Engineer: The target is small ribosomal subunit protein uS9: MTHAKVIDGRYYGTGKRKNAIARVFLSSGAGNVTVNGRTFDNYFPREILRIIAMQPFAALGKENQFDVEVNVRGGGVSSQAEAVRHGIARALVRLDEHNKPTLKRAGYLTRDARKKERKKPGQPGARKKFQYSKR

The starting antibody Fv, numbered sequentially along each chain, is: VH: QVQLVQSGAEVKKPGSSVKVSCKASGGGFRDLVFSWVRQAPGQGLEYLGWILHHYRAFKYNEKFKGRVTITADKSTSTAYMELSSLRSEDTAVYYCARGNIFNSPRDYGYYWGQGTMVTVSS VL: DVVMTQSPLSLPVTLGQPASISCRSSQSLLLSEGNIRLYWFQQRPGQSPRRLIYKGSERYSGVPDRFSGSGSGTDFTLKISRVEAEDVGVYYCMQDVKIELTFGQGTKLEIK

This is the structural model for those sequences.
Amino acid sequence: MTHAKVIDGRYYGTGKRKNAIARVFLSSGAGNVTVNGRTFDNYFPREILRIIAMQPFAALGKENQFDVEVNVRGGGVSSQAEAVRHGIARALVRLDEHNKPTLKRAGYLTRDARKKERKKPGQPGARKKFQYSKR
Amino acid sequence: QVQLVQSGAEVKKPGSSVKVSCKASGGGFRDLVFSWVRQAPGQGLEYLGWILHHYRAFKYNEKFKGRVTITADKSTSTAYMELSSLRSEDTAVYYCARGNIFNSPRDYGYYWGQGTMVTVSS
Amino acid sequence: DVVMTQSPLSLPVTLGQPASISCRSSQSLLLSEGNIRLYWFQQRPGQSPRRLIYKGSERYSGVPDRFSGSGSGTDFTLKISRVEAEDVGVYYCMQDVKIELTFGQGTKLEIK
Repeated sequence: MTHAKVIDGRYYGTGKRKNAIARVFLSSGAGNVTVNGRTFDNYFPREILRIIAMQPFAALGKENQFDVEVNVRGGGVSSQAEAVRHGIARALVRLDEHNKPTLKRAGYLTRDARKKERKKPGQPGARKKFQYSKR
Repeated sequence: QVQLVQSGAEVKKPGSSVKVSCKASGGGFRDLVFSWVRQAPGQGLEYLGWILHHYRAFKYNEKFKGRVTITADKSTSTAYMELSSLRSEDTAVYYCARGNIFNSPRDYGYYWGQGTMVTVSS
Repeated sequence: DVVMTQSPLSLPVTLGQPASISCRSSQSLLLSEGNIRLYWFQQRPGQSPRRLIYKGSERYSGVPDRFSGSGSGTDFTLKISRVEAEDVGVYYCMQDVKIELTFGQGTKLEIK
């Protein structure tokens, strides 16, 4: 039985990729998607990013069955799309634990398999961690 | 220099399958979109499908759904297109083209392979 | 589907004279500020397509400056300021606003 995870009739999931953080709210619906108060195609004009973000629904055969609201911050646009994907996958598991095996097998429930490597794509500061990194 | 080298010409019978390879050199593989396009003799260009291997994303032209399969092998930097249940109207030169998710002057994509002639005759 | 329509389909040109090819799309190819998803390709006889123009107006590396592109939204033009013998071939416009690529019908450029 799911309790505190249903707020305003919605299932919540947080996704992360590099510096991007996405807060995802799922509810039953016709497939409407908003990101930071904008339409999906306005926020992610490149179709491939929209496809990446929606992959968890495709993996479950649940396209157009949910309305999705996203608040996303940080990172570049591709990292944001991956963060949204991660958040949707986590929200779908909270909606139904039976979704978990499929989403885990597809790799949508992990942030990044390489997170343990001290390497950071797009390392700010470029760098390069300049000075104190003169380590 | 980016280069795409495709497998050699093939002659096939109706009802059989063909698999064309496209080996890429240069550039990273993660953010690259490999697209397949064909050109029947004397005709224009027709899109078949694409793959973005790292993200496990792909899509096929609905006209070919069920007959086309596009795959890639990161370790060999090679994309593949397989077309099944061949018909005479599938006779064409098949091209791979490489795009990029990101738009940059160095890699706005659409490097083209040399083409692979596939002839389907009964 | 984004429909791409070229004109003319056949373009005989006198050597050394200008040539102009039009491409119209069924919907805007502008995704965001500065992000125009219109491309031009050249296909010489017996060869694969060669990239010419991206973003509607930007030349790829190695493309002679006699080639120029212009336009916005749904109307685009490829111009060749002075046609040379090596310019014979078929020219295609293409869009990737949708990942499903669509092409114009092609314009066959010939020397008169």

Analyst: All structures and binding outcomes here are computational estimates, and none has been measured.

Engineer: What does light-chain Lys98Leu/Ile99Leu do in CDR-L3?

Analyst: It is expected to hurt. In the starting design, light-chain Ile99 rests against target Ile48 and makes a backbone hydrogen bond to target Glu47, which Lys98 only grazes. The mutant has no reliable pose, so neither leucine can be singled out.

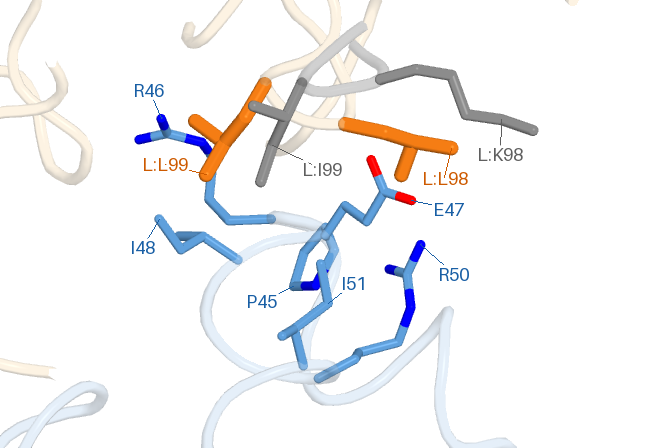
Light-chain Lys98Leu/Ile99Leu is overlaid on the earlier pose near target Glu47 and Ile48, with old side chains gray, new ones orange and target residues blue. In every panel, a dashed line is a polar contact in that particular model; the text counts only contacts that most of the models share.

Engineer: And heavy-chain Gly28Asn/Phe102Val?

Analyst: This design is predicted to bind better and becomes the running best. Position 28 in CDR-H1 makes no lasting contact either way. In CDR-H3, Phe102 lies against target Ser78, whereas valine just brushes target Arg46 and Ser78. The pose shifts, and heavy-chain Tyr55 gains a hydrogen bond to target Glu82. The smaller residue may let the antibody settle differently, though neither mutation is tested alone.

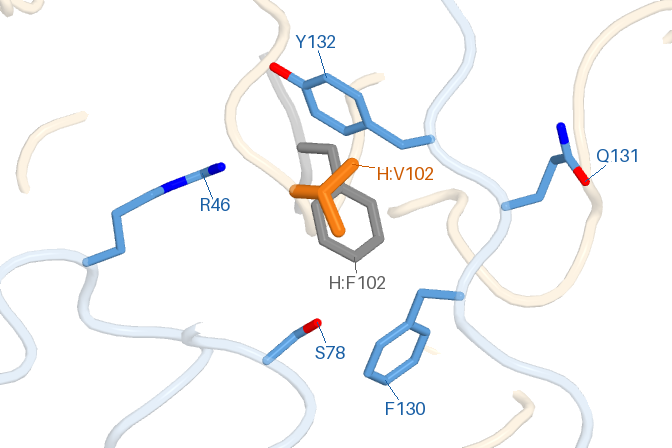
Heavy-chain Phe102Val is shown near target Arg46 and Ser78.

Engineer: What about adding heavy-chain Ser104Asp?

Analyst: Predicted binding is about the same, so it is not kept. The pose moves, but neither side chain at this CDR-H3 position steadily touches the target.

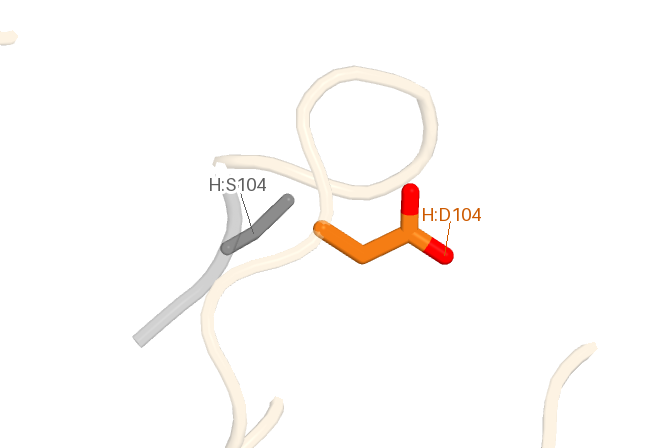
Heavy-chain Ser104Asp is shown with the old binder overlaid on the new pose and no target residue nearby.

Engineer: And the pair, heavy-chain Ser104Asp/Arg106Lys?

Analyst: Little change in affinity is expected, and the running best stays. Neither position engages the target before or after. A shifted pose adds a hydrogen bond from heavy-chain Asn103 to target Arg46 and brings light-chain Ile99 against target Glu47, without evident benefit.

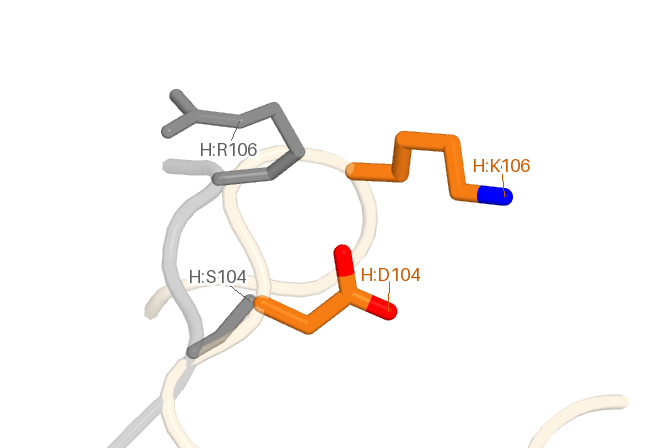
Heavy-chain Ser104Asp/Arg106Lys is shown with the old binder overlaid on the new pose and no target residue in range.

Engineer: How does heavy-chain Arg56His/Ala57His fare in CDR-H2?

Analyst: It is expected to be a far weaker binder. Arg56 hydrogen bonds to the backbone of target Ala106, while Ala57 lightly touches target Ile51 and Gln55. The mutant cannot be placed confidently. Histidine may lack arginine's reach or crowd alanine's space, but the effects cannot be separated.

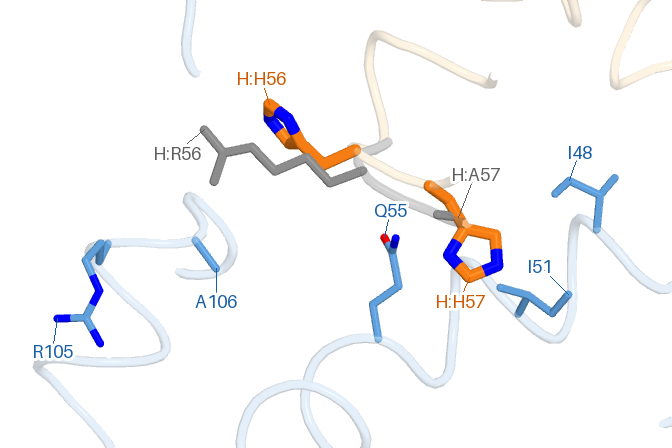
Heavy-chain Arg56His/Ala57His is shown with target Ile51, Gln55 and Ala106.

Engineer: What about heavy-chain Tyr55Ile, in the same loop?

Analyst: That is predicted to bind much worse. Tyr55 lies against target Ile52 and Glu82, hydrogen bonds to that glutamate, and makes a backbone hydrogen bond to target Gln55. Isoleucine yields no dependable pose. It branches close to the backbone, a shape that may fit poorly here.

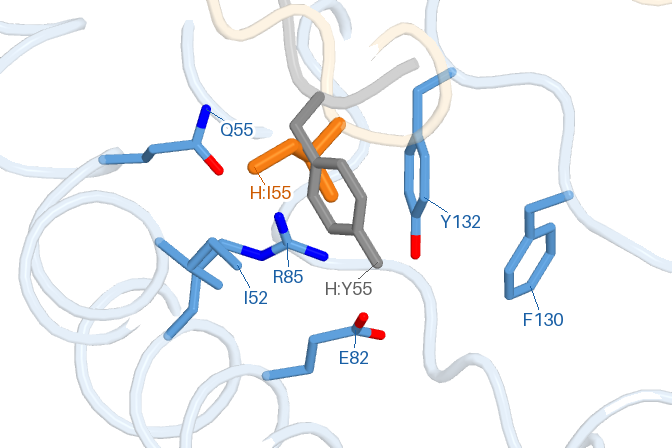
Heavy-chain Tyr55Ile is shown among target Ile52, Gln55 and Glu82.

Engineer: And heavy-chain Trp50Arg?

Analyst: It is expected to reduce affinity sharply. This CDR-H2 tryptophan sits against target Ile51, on a hydrophobic stretch of helix, and the arginine design has no trustworthy pose. Replacing a broad aromatic surface with a charge probably suits that patch badly.

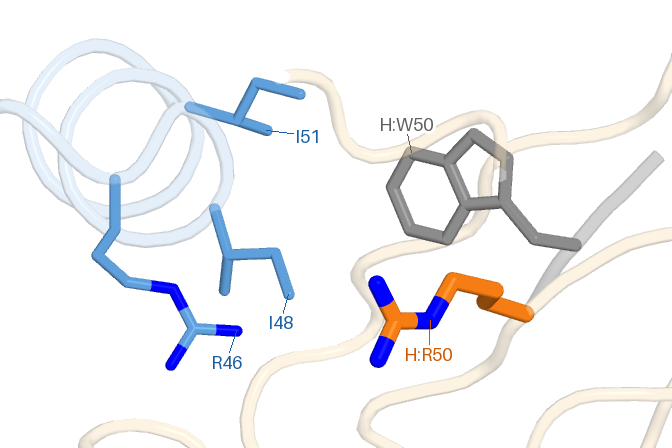
Heavy-chain Trp50Arg is shown near target Arg46, Ile48 and Ile51.

Engineer: What happens with heavy-chain Val102Asp/light-chain Leu31Asp?

Analyst: The pair is expected to hurt. The pose shifts, and heavy-chain Asp102 only skims target Arg46, forming no salt bridge. In CDR-L1, Leu31 rests on target Pro45 and Arg46, contacts that aspartate gives up. That lost packing is a plausible cause, although either mutation could contribute.

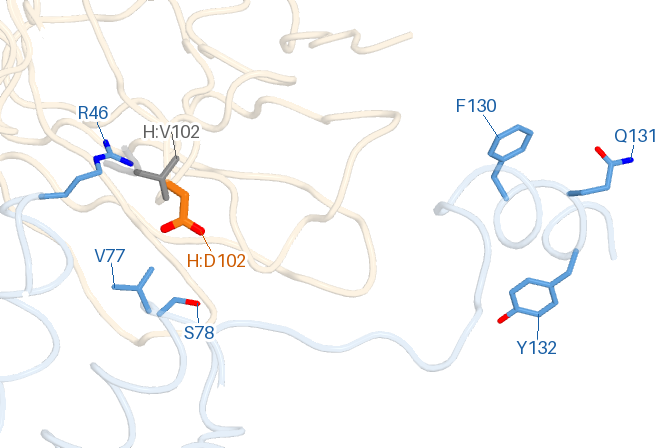
Heavy-chain Val102Asp is shown near target Arg46 and Ser78.

Engineer: What does heavy-chain Tyr108Pro do?

Analyst: It is predicted to bind about as well and is not carried forward. Neither residue at this CDR-H3 position holds a target contact. As the pose adjusts, light-chain Leu31 stops touching target Arg46, apparently at little cost.

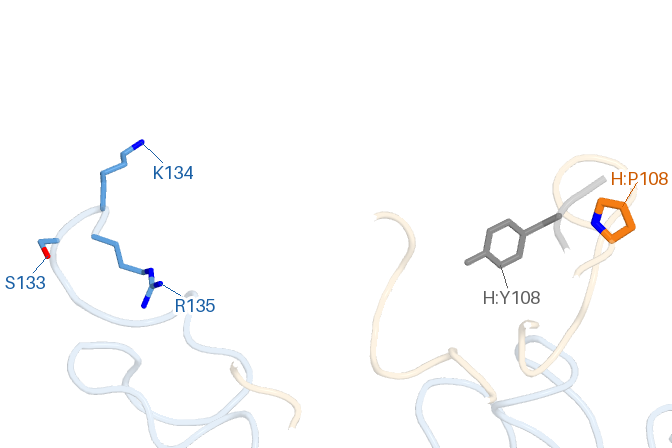
Heavy-chain Tyr108Pro is shown with target Ser133, Lys134 and Arg135.

Engineer: And heavy-chain Arg30Pro in CDR-H1?

Analyst: Expected affinity is similar, so the running best stands. Arg30 forms a salt bridge with target Glu82 but also sits near the positive target Arg17. Proline removes both attraction and repulsion, which may cancel. In the altered pose, heavy-chain Tyr55 meets target Arg85, and light-chain Asp96 gains a backbone hydrogen bond to target Arg46.

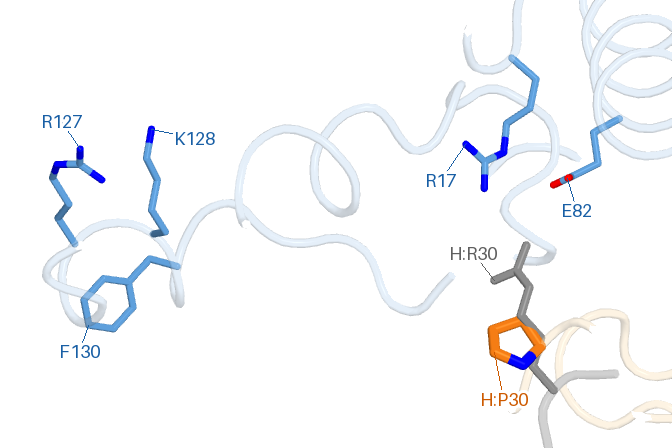
Heavy-chain Arg30Pro is shown near target Arg17 and Glu82.

Engineer: How about light-chain Lys98Arg?

Analyst: It is expected neither to help nor to hurt, and lysine stays. Both residues lie against target Glu47, and arginine adds a salt bridge as the pose shifts. The cost of pulling those charges from water may offset their attraction.

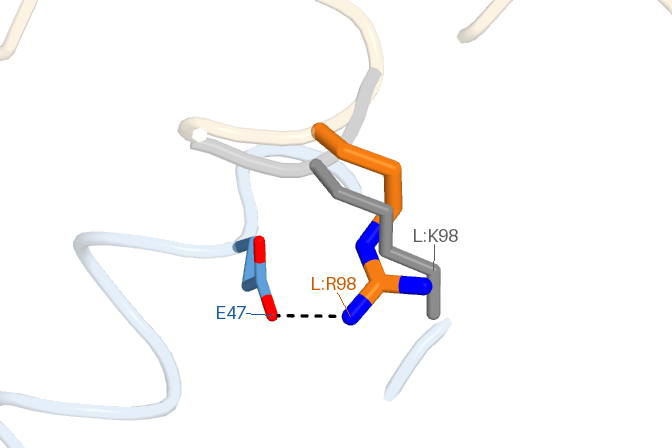
Light-chain Lys98Arg is shown beside target Glu47.

Engineer: What of heavy-chain Tyr55Trp/light-chain Leu31Trp?

Analyst: This design is predicted to bind far worse. It alters both the tyrosine against target Ile52 and Glu82 and the leucine against target Pro45 and Arg46, and no convincing pose emerges. Tryptophan may be too bulky at either site or both.

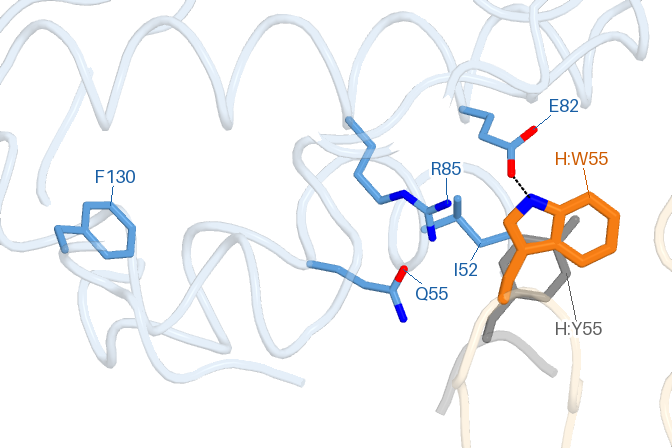
Heavy-chain Tyr55Trp is shown among target Ile52, Glu82 and Arg85.

Engineer: And heavy-chain Tyr55Ala?

Analyst: Predicted binding hardly changes, and tyrosine is retained. Alanine still touches target Ile52 and makes backbone hydrogen bonds to target Gln55 and Arg85. In the shifted pose, target Glu82 loses its contacts with this position and its salt bridge with heavy-chain Arg30, but hydrogen bonds to heavy-chain His54. Heavy-chain Arg56 also gains contacts with target Gln55 and Ala106. The ring seems dispensable, which suggests isoleucine's problem is its own shape.

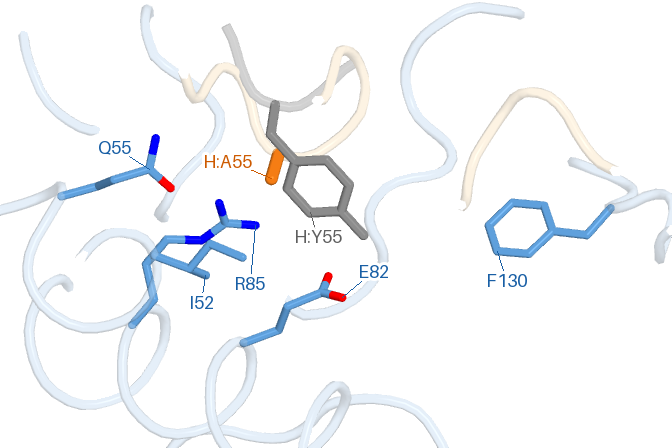
Heavy-chain Tyr55Ala is shown with target Ile52, Gln55, Glu82 and Arg85.

Engineer: What does heavy-chain Asn103Asp do in CDR-H3?

Analyst: It is expected to enhance affinity greatly, making this the running best. Asparagine scarcely reaches target Arg46, whereas aspartate forms a salt bridge with it. The two are nearly the same size, so the negative charge is the likely reason. The pose also shifts, bringing light-chain Ile99 against target Glu47.

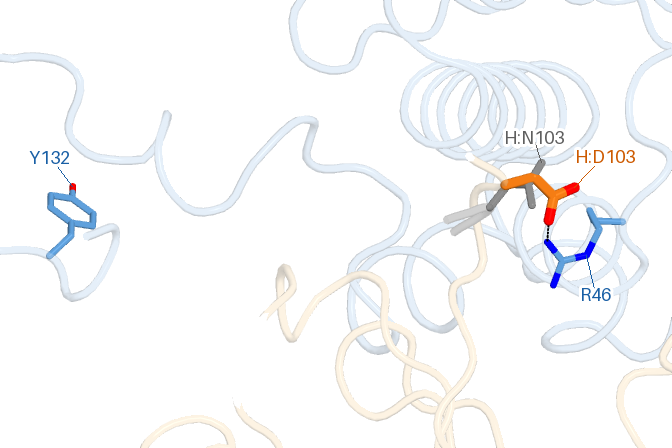
Heavy-chain Asn103Asp is shown near target Arg46 and Tyr132.

Engineer: And light-chain Glu33Asp in CDR-L1?

Analyst: This is expected to be a stronger binder and takes over as the running best. Glutamate has no stable contact, while aspartate nestles against target Pro45. In the new pose, light-chain Ser32 touches target Asn42 and hydrogen bonds to its backbone. With charge unchanged, the shorter side chain may let the loop approach more closely.

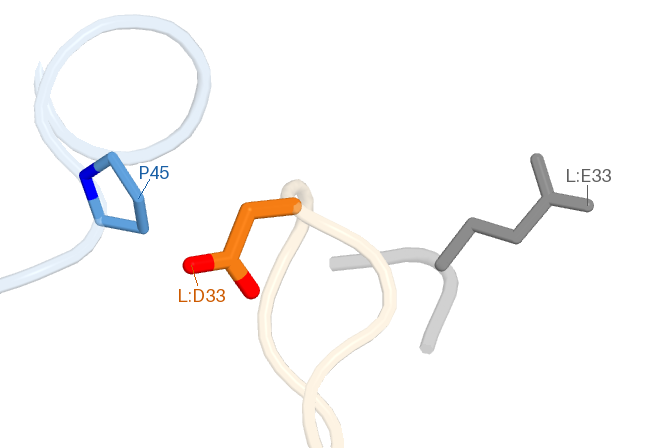
Light-chain Glu33Asp is shown beside target Pro45, with the old binder overlaid on the new pose.

Engineer: How does heavy-chain Asp103Tyr fare?

Analyst: It is expected to reduce affinity, so aspartate stays. Tyrosine loses the salt bridge to target Arg46 and finds no steady replacement, while heavy-chain Leu52 loses contact with target Ile52. This supports the inference that charge matters at position 103.

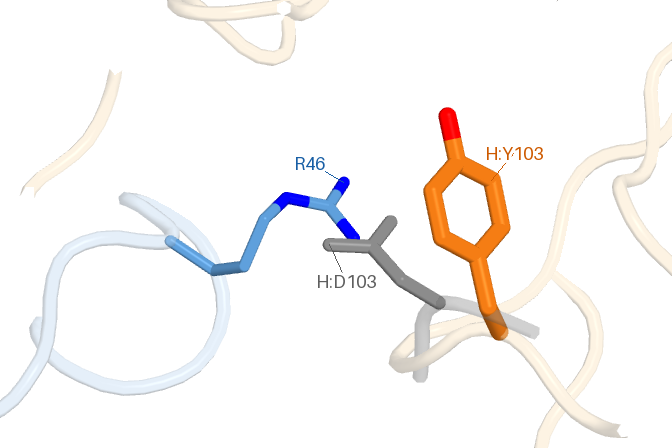
Heavy-chain Asp103Tyr is shown near target Arg46.

Engineer: What about heavy-chain Tyr55Phe?

Analyst: It is predicted to bind about equally well and is not adopted. Phenylalanine keeps the packing against target Ile52 and Glu82, with backbone hydrogen bonds to target Gln55 and Arg85. Heavy-chain His54 bonds to target Glu82, perhaps compensating for the missing hydroxyl. Heavy-chain Arg30 trades proximity to target Arg17 for Lys18 and hydrogen bonds to target Ser78, while light-chain Ser32 lets go of target Asn42.

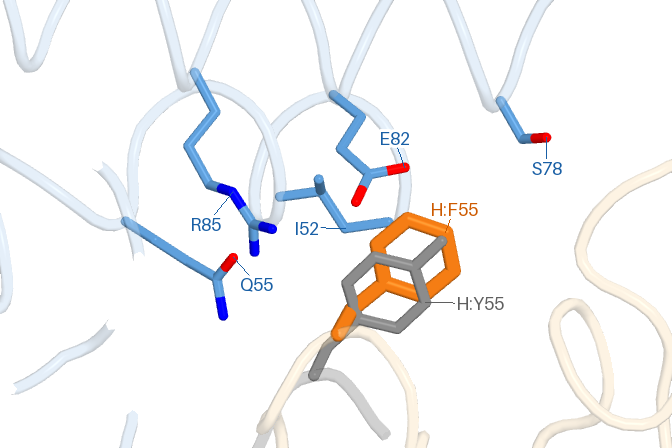
Heavy-chain Tyr55Phe is shown among target Ile52, Gln55, Glu82 and Arg85.

Engineer: Which design is best overall?

Analyst: The one carrying heavy-chain Gly28Asn/Phe102Val/Asn103Asp and light-chain Glu33Asp. It has a confidently modelled interface and is predicted to bind far better than the start: VH: QVQLVQSGAEVKKPGSSVKVSCKASGGNFRDLVFSWVRQAPGQGLEYLGWILHHYRAFKYNEKFKGRVTITADKSTSTAYMELSSLRSEDTAVYYCARGNIVDSPRDYGYYWGQGTMVTVSS VL: DVVMTQSPLSLPVTLGQPASISCRSSQSLLLSDGNIRLYWFQQRPGQSPRRLIYKGSERYSGVPDRFSGSGSGTDFTLKISRVEAEDVGVYYCMQDVKIELTFGQGTKLEIK

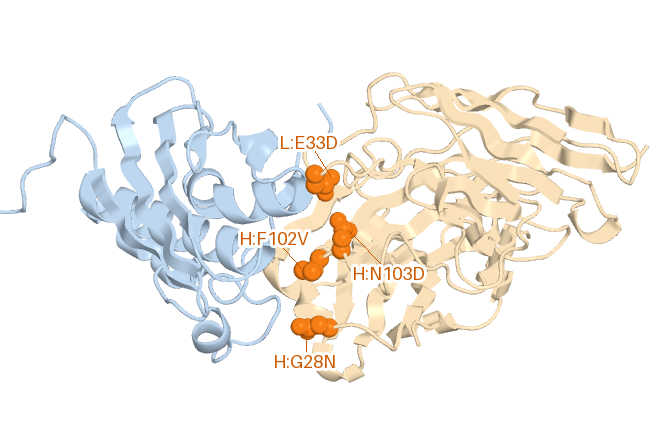
The whole complex is shown with the target pale blue, the binder pale orange and side chains that differ from the start as orange spheres.

Engineer: What does this target want from a binder?

Analyst: The predictions favor hydrophobic cover for target Ile48, Leu49, Ile51 and Ile52, supplied by heavy-chain Val33, Trp50, Leu52 and Ile101 and light-chain Ile99. Beside that patch, they favor aspartate at heavy-chain 103 to pair with target Arg46, and light-chain Leu31 and the short Asp33 against target Pro45. Heavy-chain 55 accepts tyrosine, phenylalanine or alanine, each preserving contact with target Ile52 and a backbone hydrogen bond to target Gln55.

They disfavor arginine at heavy-chain 50, isoleucine at 55 and tyrosine at 103. Paired mutations also suggest caution in replacing heavy-chain Arg56 and Ala57 or light-chain Leu31 and Ile99. Charge needs precise placement: an acid at heavy-chain 103 is expected to help greatly, while one next door at 104 makes little predicted difference.